Engineer: The target is the ASCH domain-containing protein from Bombilactobacillus bombi.

Target sequence: MAISLPATIKQVWHPDLPTLLLSLHADIAPSILSGNKIIEYRRRFFKDKFQAFVYLTGKNGGLELFIQCAQPLVGSVQALTALGVVDNQEIVQKYFATKNVGYAIPILEVYQFPRIALTQLRNQFGKFTVPRSYLFLDKYDKLKIRNFLLQQPCNAKQINHWTVN

Starting minibinder: MSKKARQDIASEKLAGLVAEYRSLKAQLEALEAGGGSPAERRAMRRQVRRIKREVRKAQRVLMRELRRPQ

Modelled complex:
């Protein structure tokens, strides 16, 4: 067999890791799925290794991705910008503005599932709030959403190699 | 040498290599779009592979420096 996909997201979910809901703009989804974007920059972020369901913001947005991430790298904006091979360095530096220190999130694995629109989420779970940056899905009031997302079928994957093969 | 100085050196080296990689890759794309002979394309592909290896090496060094305890 050439390339195998997990049947559901649960097969690639690590129960010992924090599970986040993370917001990203939909325009970057193709670059994440192709492996062209392997690092995400934030001014402040969670400090440990994590996994996340990704809500894609913008027109026709929704939940579509599950990612495994390494522990965020904390360092100077100059050093973190250099890590991003495909990122426009001017855009990254402008994003950080006057900050001297930031977070760079290595994206290790990407899994796609059929997009779940915001209206679907609100119909099924009542109030659903898209986070400004991220929130935890491991909390009591989020477990039904998390468990539903774990059952989603996987349509595609991308495995990023952060070290030499 | 301080941790910050090590990071600055590593990040500057990586940034320079990434710039060289992008330049060579653009030249290769131009040659493949009909601007170059087979020999020119082969030589440029070799150079792109060489610089890509150097970029990956420099990335590993910078990641190591970023994770070093203070």
């Amino acid at each position: 067999m050439a390339i195998s996909l997990p049947a559901t997201i649960k097969q690639v979910w690590h129960p010992d890791l924090p599970t986040l809901l993370l917001s990203l703009h939909a325009d970057i989804a193709p670059s994440i799925l192709s492996g062209n974007k392997i690092i995400e920059y934030r001014r402040r972020f969670f400090k440990d290794k994590f996994q996340a369901f990704v809500y894609l913001t913008g027109k026709n947005g929704g939940l579509e991705l599950f990612i495994q991430c390494a522990q965020p790298l904390v360092g100077s904006v100059q050093a973190l910008t250099a890590l991003g091979v495909v990122d426009n360095q001017e855009i990254v530096q402008k994003y950080f503005a006057t900050k001297n220190v930031g977070y760079a999130i290595p994206i290790l694995e990407v899994y796609q599932f059929p997009r779940i629109a915001l209206t679907q989420l609100r119909n099924q779970f009542g109030k659903f709030t898209v986070p400004r940056s991220y929130l935890f899905l491991d909390k009591y009031d989020k477990l039904k959403i998390r468990n539903f997302l774990l059952q989603q079928p996987c349509n595609a994957k991308q495995i990023n190699h952060w070290t030499v093969n | 040498m301080s941790k910050k100085a090590r990071q600055d050196i590593a990040s500057e080296k990586l940034a320079g290599l990434v710039a060289e990689y992008r330049s060579l890759k653009a030249q290769l794309e131009a040659l493949e779009a009909g601007g170059g002979s087979p020999a020119e394309r082969r030589a440029m592909r070799r150079q792109v592979r060489r610089i890509k290896r150097e970029v990956r090496k420099a990335q590993r060094v910078l990641m190591r420096e970023l994770r070093r305890p203070q």

Analyst: All structures and changes in binding here are computed, not measured.

Engineer: Round 1 changes the binder's Leu14 to Met. The leucine, in helix 1, rests against the target's Ala82 and Leu83.

Analyst: It ranks higher and becomes the incumbent. Met14 keeps both partners, while the binder's Leu62 gains contact with Ala82. A flexible, unbranched side chain may settle more easily against this nonpolar face of the target's helix.

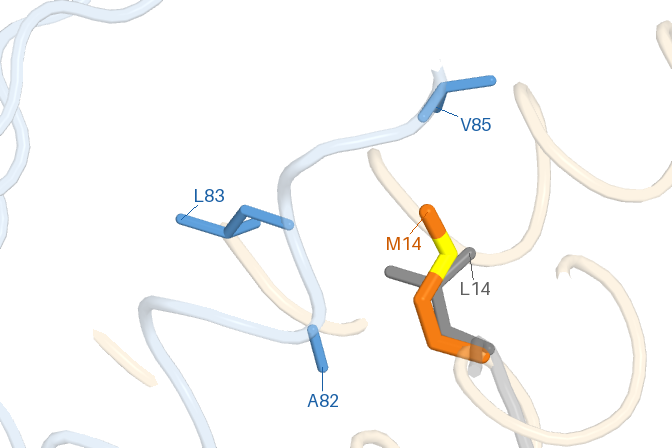
Leu14 to Met near Ala82, Leu83 and Val85, with the old side chain gray, the new one orange and target residues blue. These views use one predicted model apiece and draw its polar contacts as dashes; the text goes by what most predictions agree on, which may be fewer bonds.

Engineer: What about Arg67 to His, in helix 2? The arginine hydrogen-bonds to the backbone of the target's Gln71 and lies against Leu73.

Analyst: It is far inferior by the score and is dropped. No reliable bound arrangement emerges. Histidine is probably too short to supply both the hydrogen bond and the packing.

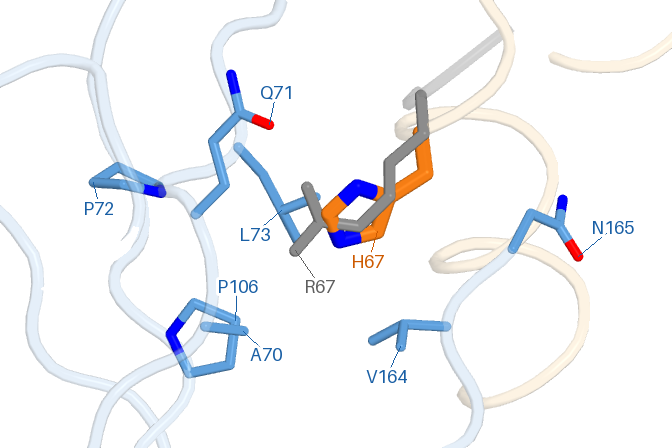
Arg67 to His near the target's Gln71, Pro72 and Leu73.

Engineer: Round 3 is Arg22 to Tyr, in helix 1, where the arginine hydrogen-bonds to the backbone of the target's Asp87.

Analyst: This underperforms badly in silico, so Arg22 stays. The binder's placement becomes uncertain. A stiff, neutral ring may suit this acidic spot less than a flexible, positive side chain.

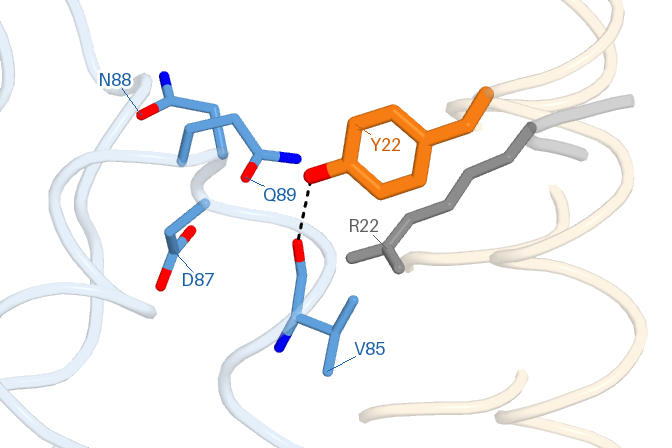
Arg22 to Tyr near the target's Val85, Asp87 and Gln89.

Engineer: Round 4 pairs Glu12 to Ala with Val18 to Gly, both in helix 1. Glu12 has no lasting target contact, and Val18 grazes the target's Gly84, Val85 and Gln89.

Analyst: The pair is superior by the score, and both carry forward. Ala12 makes no steady contact either, and Gly18 only brushes Val85. Elsewhere the binder's Arg67 adds a hydrogen bond to the target's Gln71, while Arg22 loses its bond to Asp87. These mixed shifts don't explain the gain, and neither mutation can be credited alone.

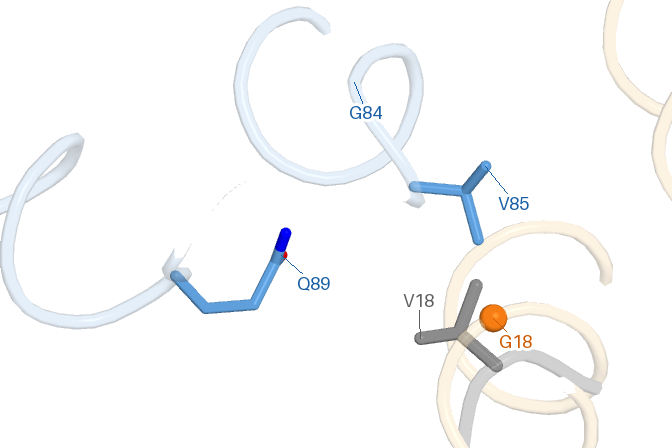
Val18 to Gly near the target's Gly84, Val85 and Gln89.

Engineer: Next come Gly18 to Lys and, in helix 2, Arg56 to Trp. The glycine just reaches the target's Val85, and the arginine skims its Thr163.

Analyst: Together they outperform the incumbent in silico and replace it. Lys18 hydrogen-bonds to the backbone of the target's Thr81, Ala82 and Gly84. That is where a helix ends, and its exposed carbonyls generally welcome a positive charge. Trp56 lays its ring against the target's Ile38, Val85 and His161. Either change, or both, could be responsible.

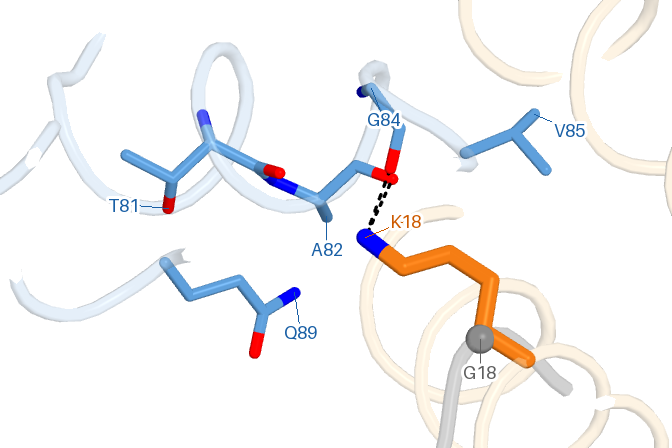
Gly18 to Lys near the target's Thr81, Ala82, Gly84 and Val85.

Engineer: Round 6 is Met14 to Glu. At this point the methionine touches the target's Ala82.

Analyst: It ranks far lower, with no dependable model of the complex, and Met14 remains. Burying a negative charge against a nonpolar surface probably costs water contacts that nothing repays.

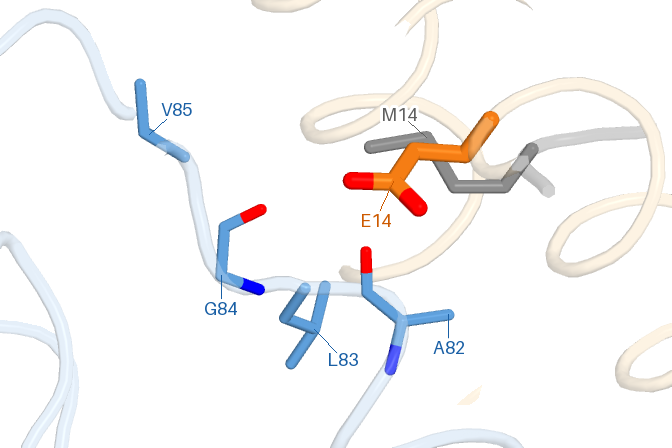
Met14 to Glu near the target's Ala82 and Leu83.

Engineer: How does Lys18 to Arg fare? The lysine has those backbone bonds and leans on the target's Gly84 and Val85.

Analyst: It ranks about level, so the incumbent keeps lysine. Arg18 retains the bonds to Ala82 and Gly84, lacks the one to Thr81, and contacts Val85 and Gln89. Either long, positive side chain seems able to serve this helix end.

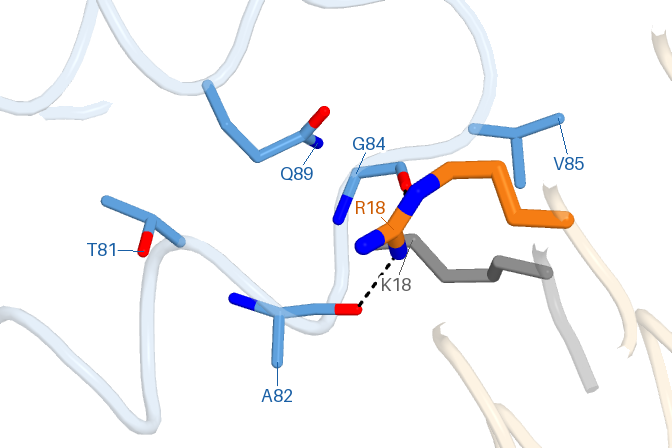
Lys18 to Arg near the target's Thr81, Ala82, Gly84 and Gln89.

Engineer: Round 8 takes Tyr21 to Phe, in helix 1. The tyrosine sits against the target's Val85.

Analyst: The two are essentially tied by the score, and Tyr21 stays. Phenylalanine makes the same contact, which suggests the hydroxyl adds little.

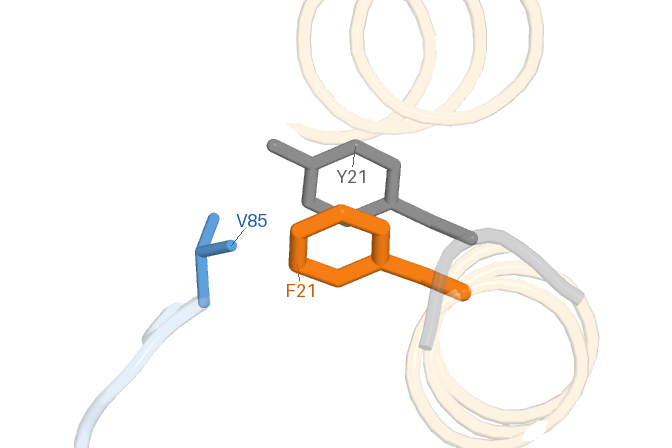
Tyr21 to Phe beside the target's Val85.

Engineer: Now Gln59 to Val with Leu66 to Gly, both in helix 2. Gln59 hydrogen-bonds to the backbone of the target's Leu83 and contacts Trp162. Leu66 nestles among the target's Leu73, Leu80 and Leu83.

Analyst: The pair is far inferior by the score and is discarded. The prediction settles on no trustworthy placement. Valine cannot make the side-chain hydrogen bond, while glycine strips away nonpolar packing and tends to loosen a helix. Their shares of the loss can't be separated.

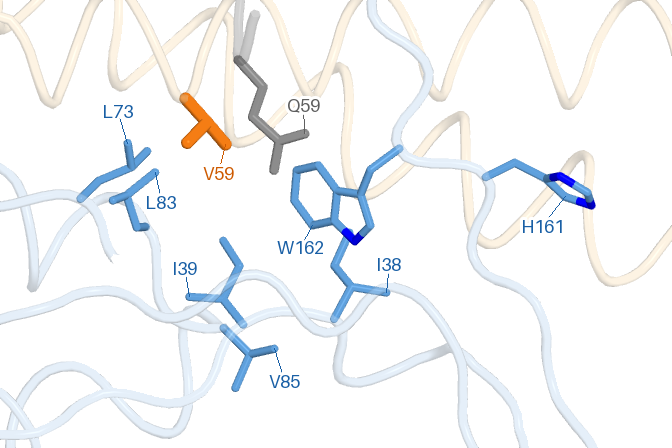
Gln59 to Val near the target's Ile38, Leu83 and Trp162.

Engineer: Round 10 is Gln7 to His, early in helix 1, where glutamine lightly touches the target's Ser76 and Ala79.

Analyst: It ranks lower, so Gln7 is kept. His7 has no persistent target contact, but the original contacts are too faint to explain the drop well.

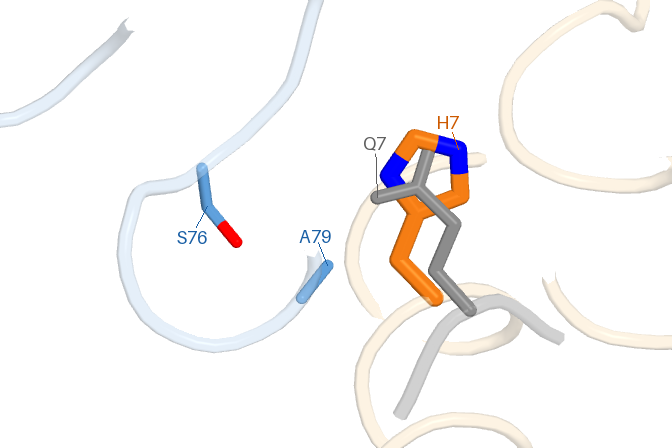
Gln7 to His near the target's Ser76 and Ala79.

Engineer: And Ala15 to Phe, in helix 1? The alanine makes no steady contact with the target.

Analyst: It outperforms the incumbent in silico and takes its place. Phe15 covers the target's Gln78, Thr81, Ala82 and Gln89. The binder's Met14 also regains Leu83, and Lys18 adds a hydrogen bond to Gln89. The ring probably fills space that alanine cannot reach.

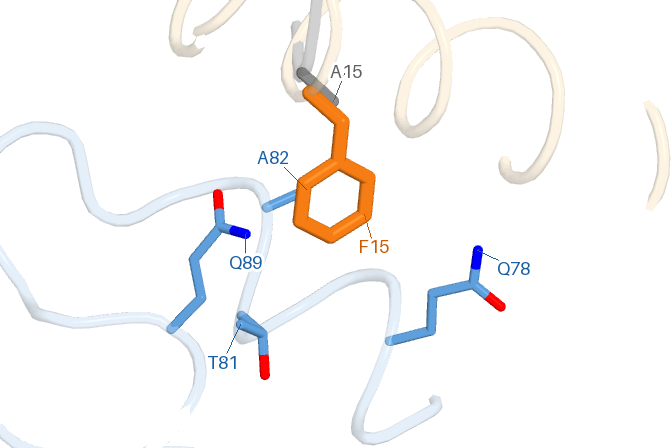
Ala15 to Phe near the target's Gln78, Thr81, Ala82 and Gln89.

Engineer: Round 12 is Gln59 to Met alone. The glutamine still bonds to the target's Leu83 backbone and rests on Leu83 and Trp162.

Analyst: It performs about equally in silico, leaving Gln59 in place. Met59 gives up the hydrogen bond but contacts Leu83, Gly84 and Trp162, and the binder's Arg22 forms a salt bridge with the target's Asp87. Gains and losses may cancel, so glutamine's bond appears dispensable.

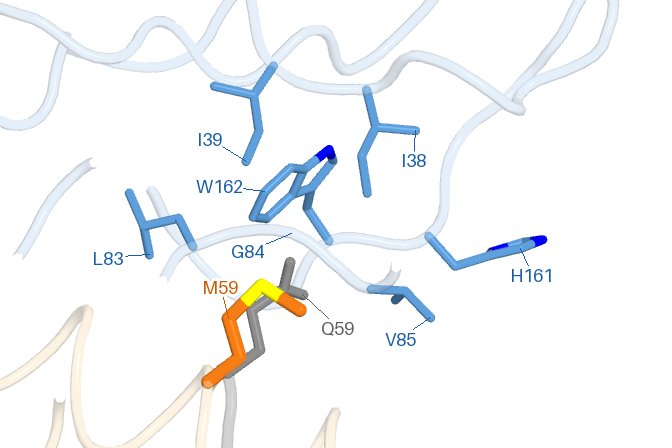
Gln59 to Met near the target's Leu83, Gly84 and Trp162.

Engineer: Round 13 combines Arg60 to Glu and Leu62 to Asn, in helix 2. Arg60 has no stable partner, while Leu62 lies on the target's Ala79, Ala82 and Leu83.

Analyst: This ranks much lower, and neither is kept. Glu60 touches the target's Val164, and Asn62 retains only Ala82. A polar amide on that nonpolar patch is a plausible cause, though the charge reversal at 60 could also matter.

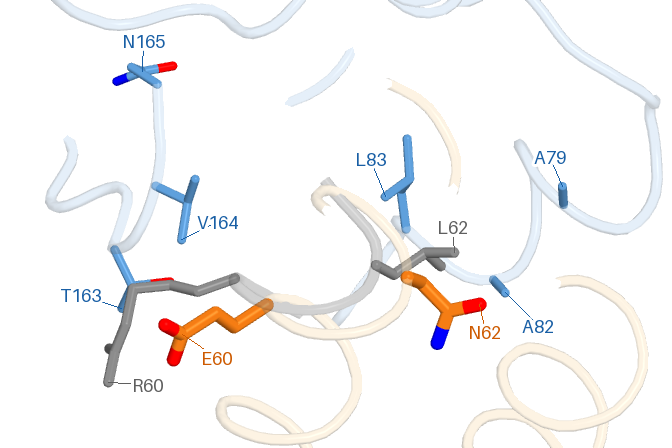
Leu62 to Asn and Arg60 to Glu near the target's Ala79, Ala82, Leu83 and Val164.

Engineer: What about Tyr21 to Arg with Arg60 to Lys? Tyr21 now only grazes the target's Val85, and Arg60 still lacks a steady contact.

Analyst: The pair underperforms heavily in silico, and the incumbent stands. Arg21 holds no contact, and Lys60 touches the target's Thr163. The binder's Lys18 loses its hydrogen bonds to the target's Thr81 and Gln89, perhaps disturbed by the new positive charge nearby. Neither mutation is isolated, so the cause stays open.

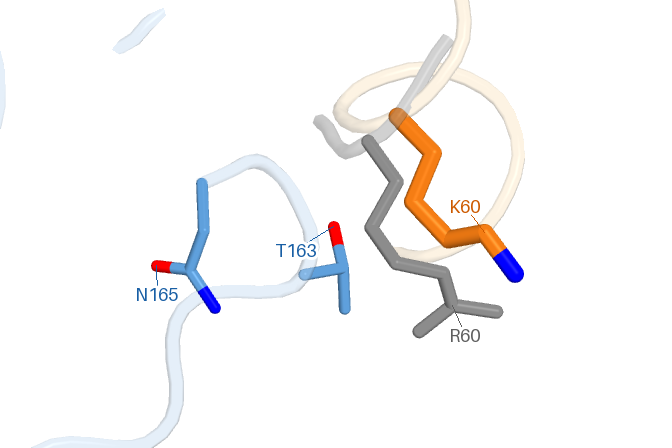
Arg60 to Lys near the target's Thr163 and Asn165.

Engineer: Round 15 is Gln59 to Arg, replacing the glutamine that bonds to the target's Leu83 backbone and touches Trp162.

Analyst: It is superior by the score and becomes the incumbent. Arg59 hydrogen-bonds to the backbone of both Leu83 and Gly84, and lies against the target's Ile38, Leu83 and Trp162. The binder's Arg22 and Arg60 gain backbone bonds to Val86 and His161, respectively. Arginine probably combines methionine-like packing with a charged tip suited to the helix end.

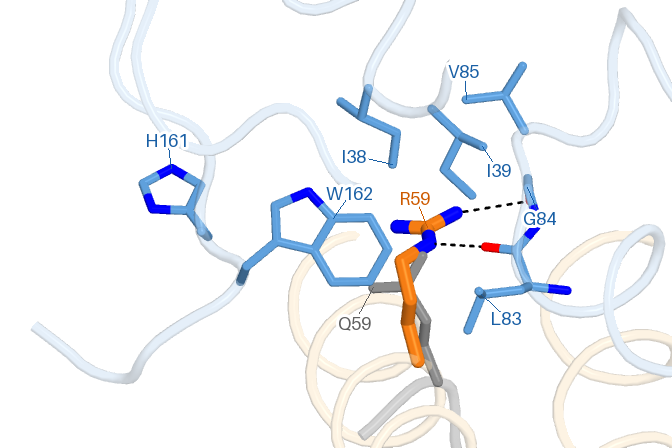
Gln59 to Arg near the target's Ile38, Leu83, Gly84 and Trp162.

Engineer: Round 16 tries Met14 to Glu on this incumbent, where the methionine contacts the target's Ala82 and Leu83.

Analyst: It ranks far lower again and is rejected. No credible bound arrangement appears, suggesting that the added contacts elsewhere cannot offset a carboxylate on this patch.

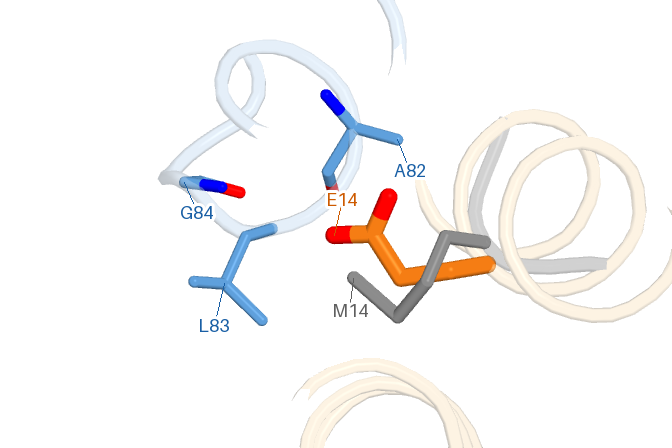
Met14 to Glu, laid onto the earlier design's pose, near the target's Ala82, Leu83 and Gly84.

Engineer: Which design is best overall?

Analyst: The one from round 15, which ranks far higher than the start and has a confidently predicted interface. It carries Glu12 to Ala, Leu14 to Met, Ala15 to Phe, Val18 to Lys, Arg56 to Trp and Gln59 to Arg.

Final sequence: MSKKARQDIASAKMFGLKAEYRSLKAQLEALEAGGGSPAERRAMRRQVRRIKREVWKARRVLMRELRRPQ

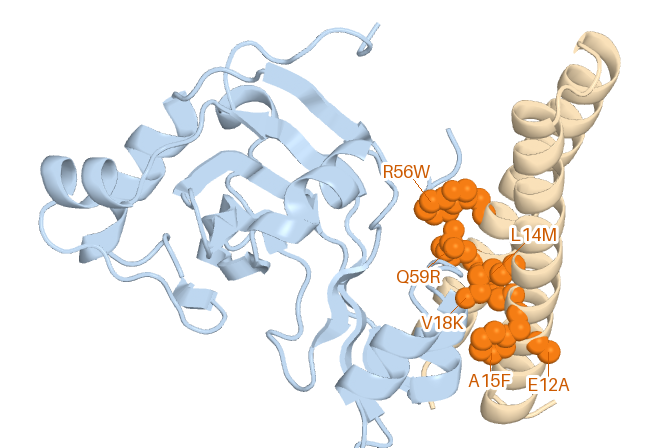
The whole final complex, with the target pale blue, the binder pale orange and side chains that differ from the start as orange spheres.

Engineer: So what does this target want from a binder?

Analyst: The predictions favor nonpolar cover over the target's Leu73, Ala82 and Leu83, supplied by the binder's Met14, Leu62, Met63 and Leu66. They also favor an aromatic ring at binder position 15, over the target's Thr81 and Ala82. The binder's Trp56 adds another against the target's Ile38 and Trp162, though it is never tested alone.

Around that core, they favor long, positive side chains that reach the target's backbone: Lys or Arg at 18 and Arg at 59 for the helix end around Gly84, Arg22 for the following loop, and Arg67 for Gln71. Position 21 accepts Tyr or Phe.

They disfavor Glu at 14, Tyr at 22, and His at 7 or 67. With less certainty, since these mutations come in pairs, they argue against Arg at 21, Val at 59, Asn at 62, Gly at 66 and replacing Arg60.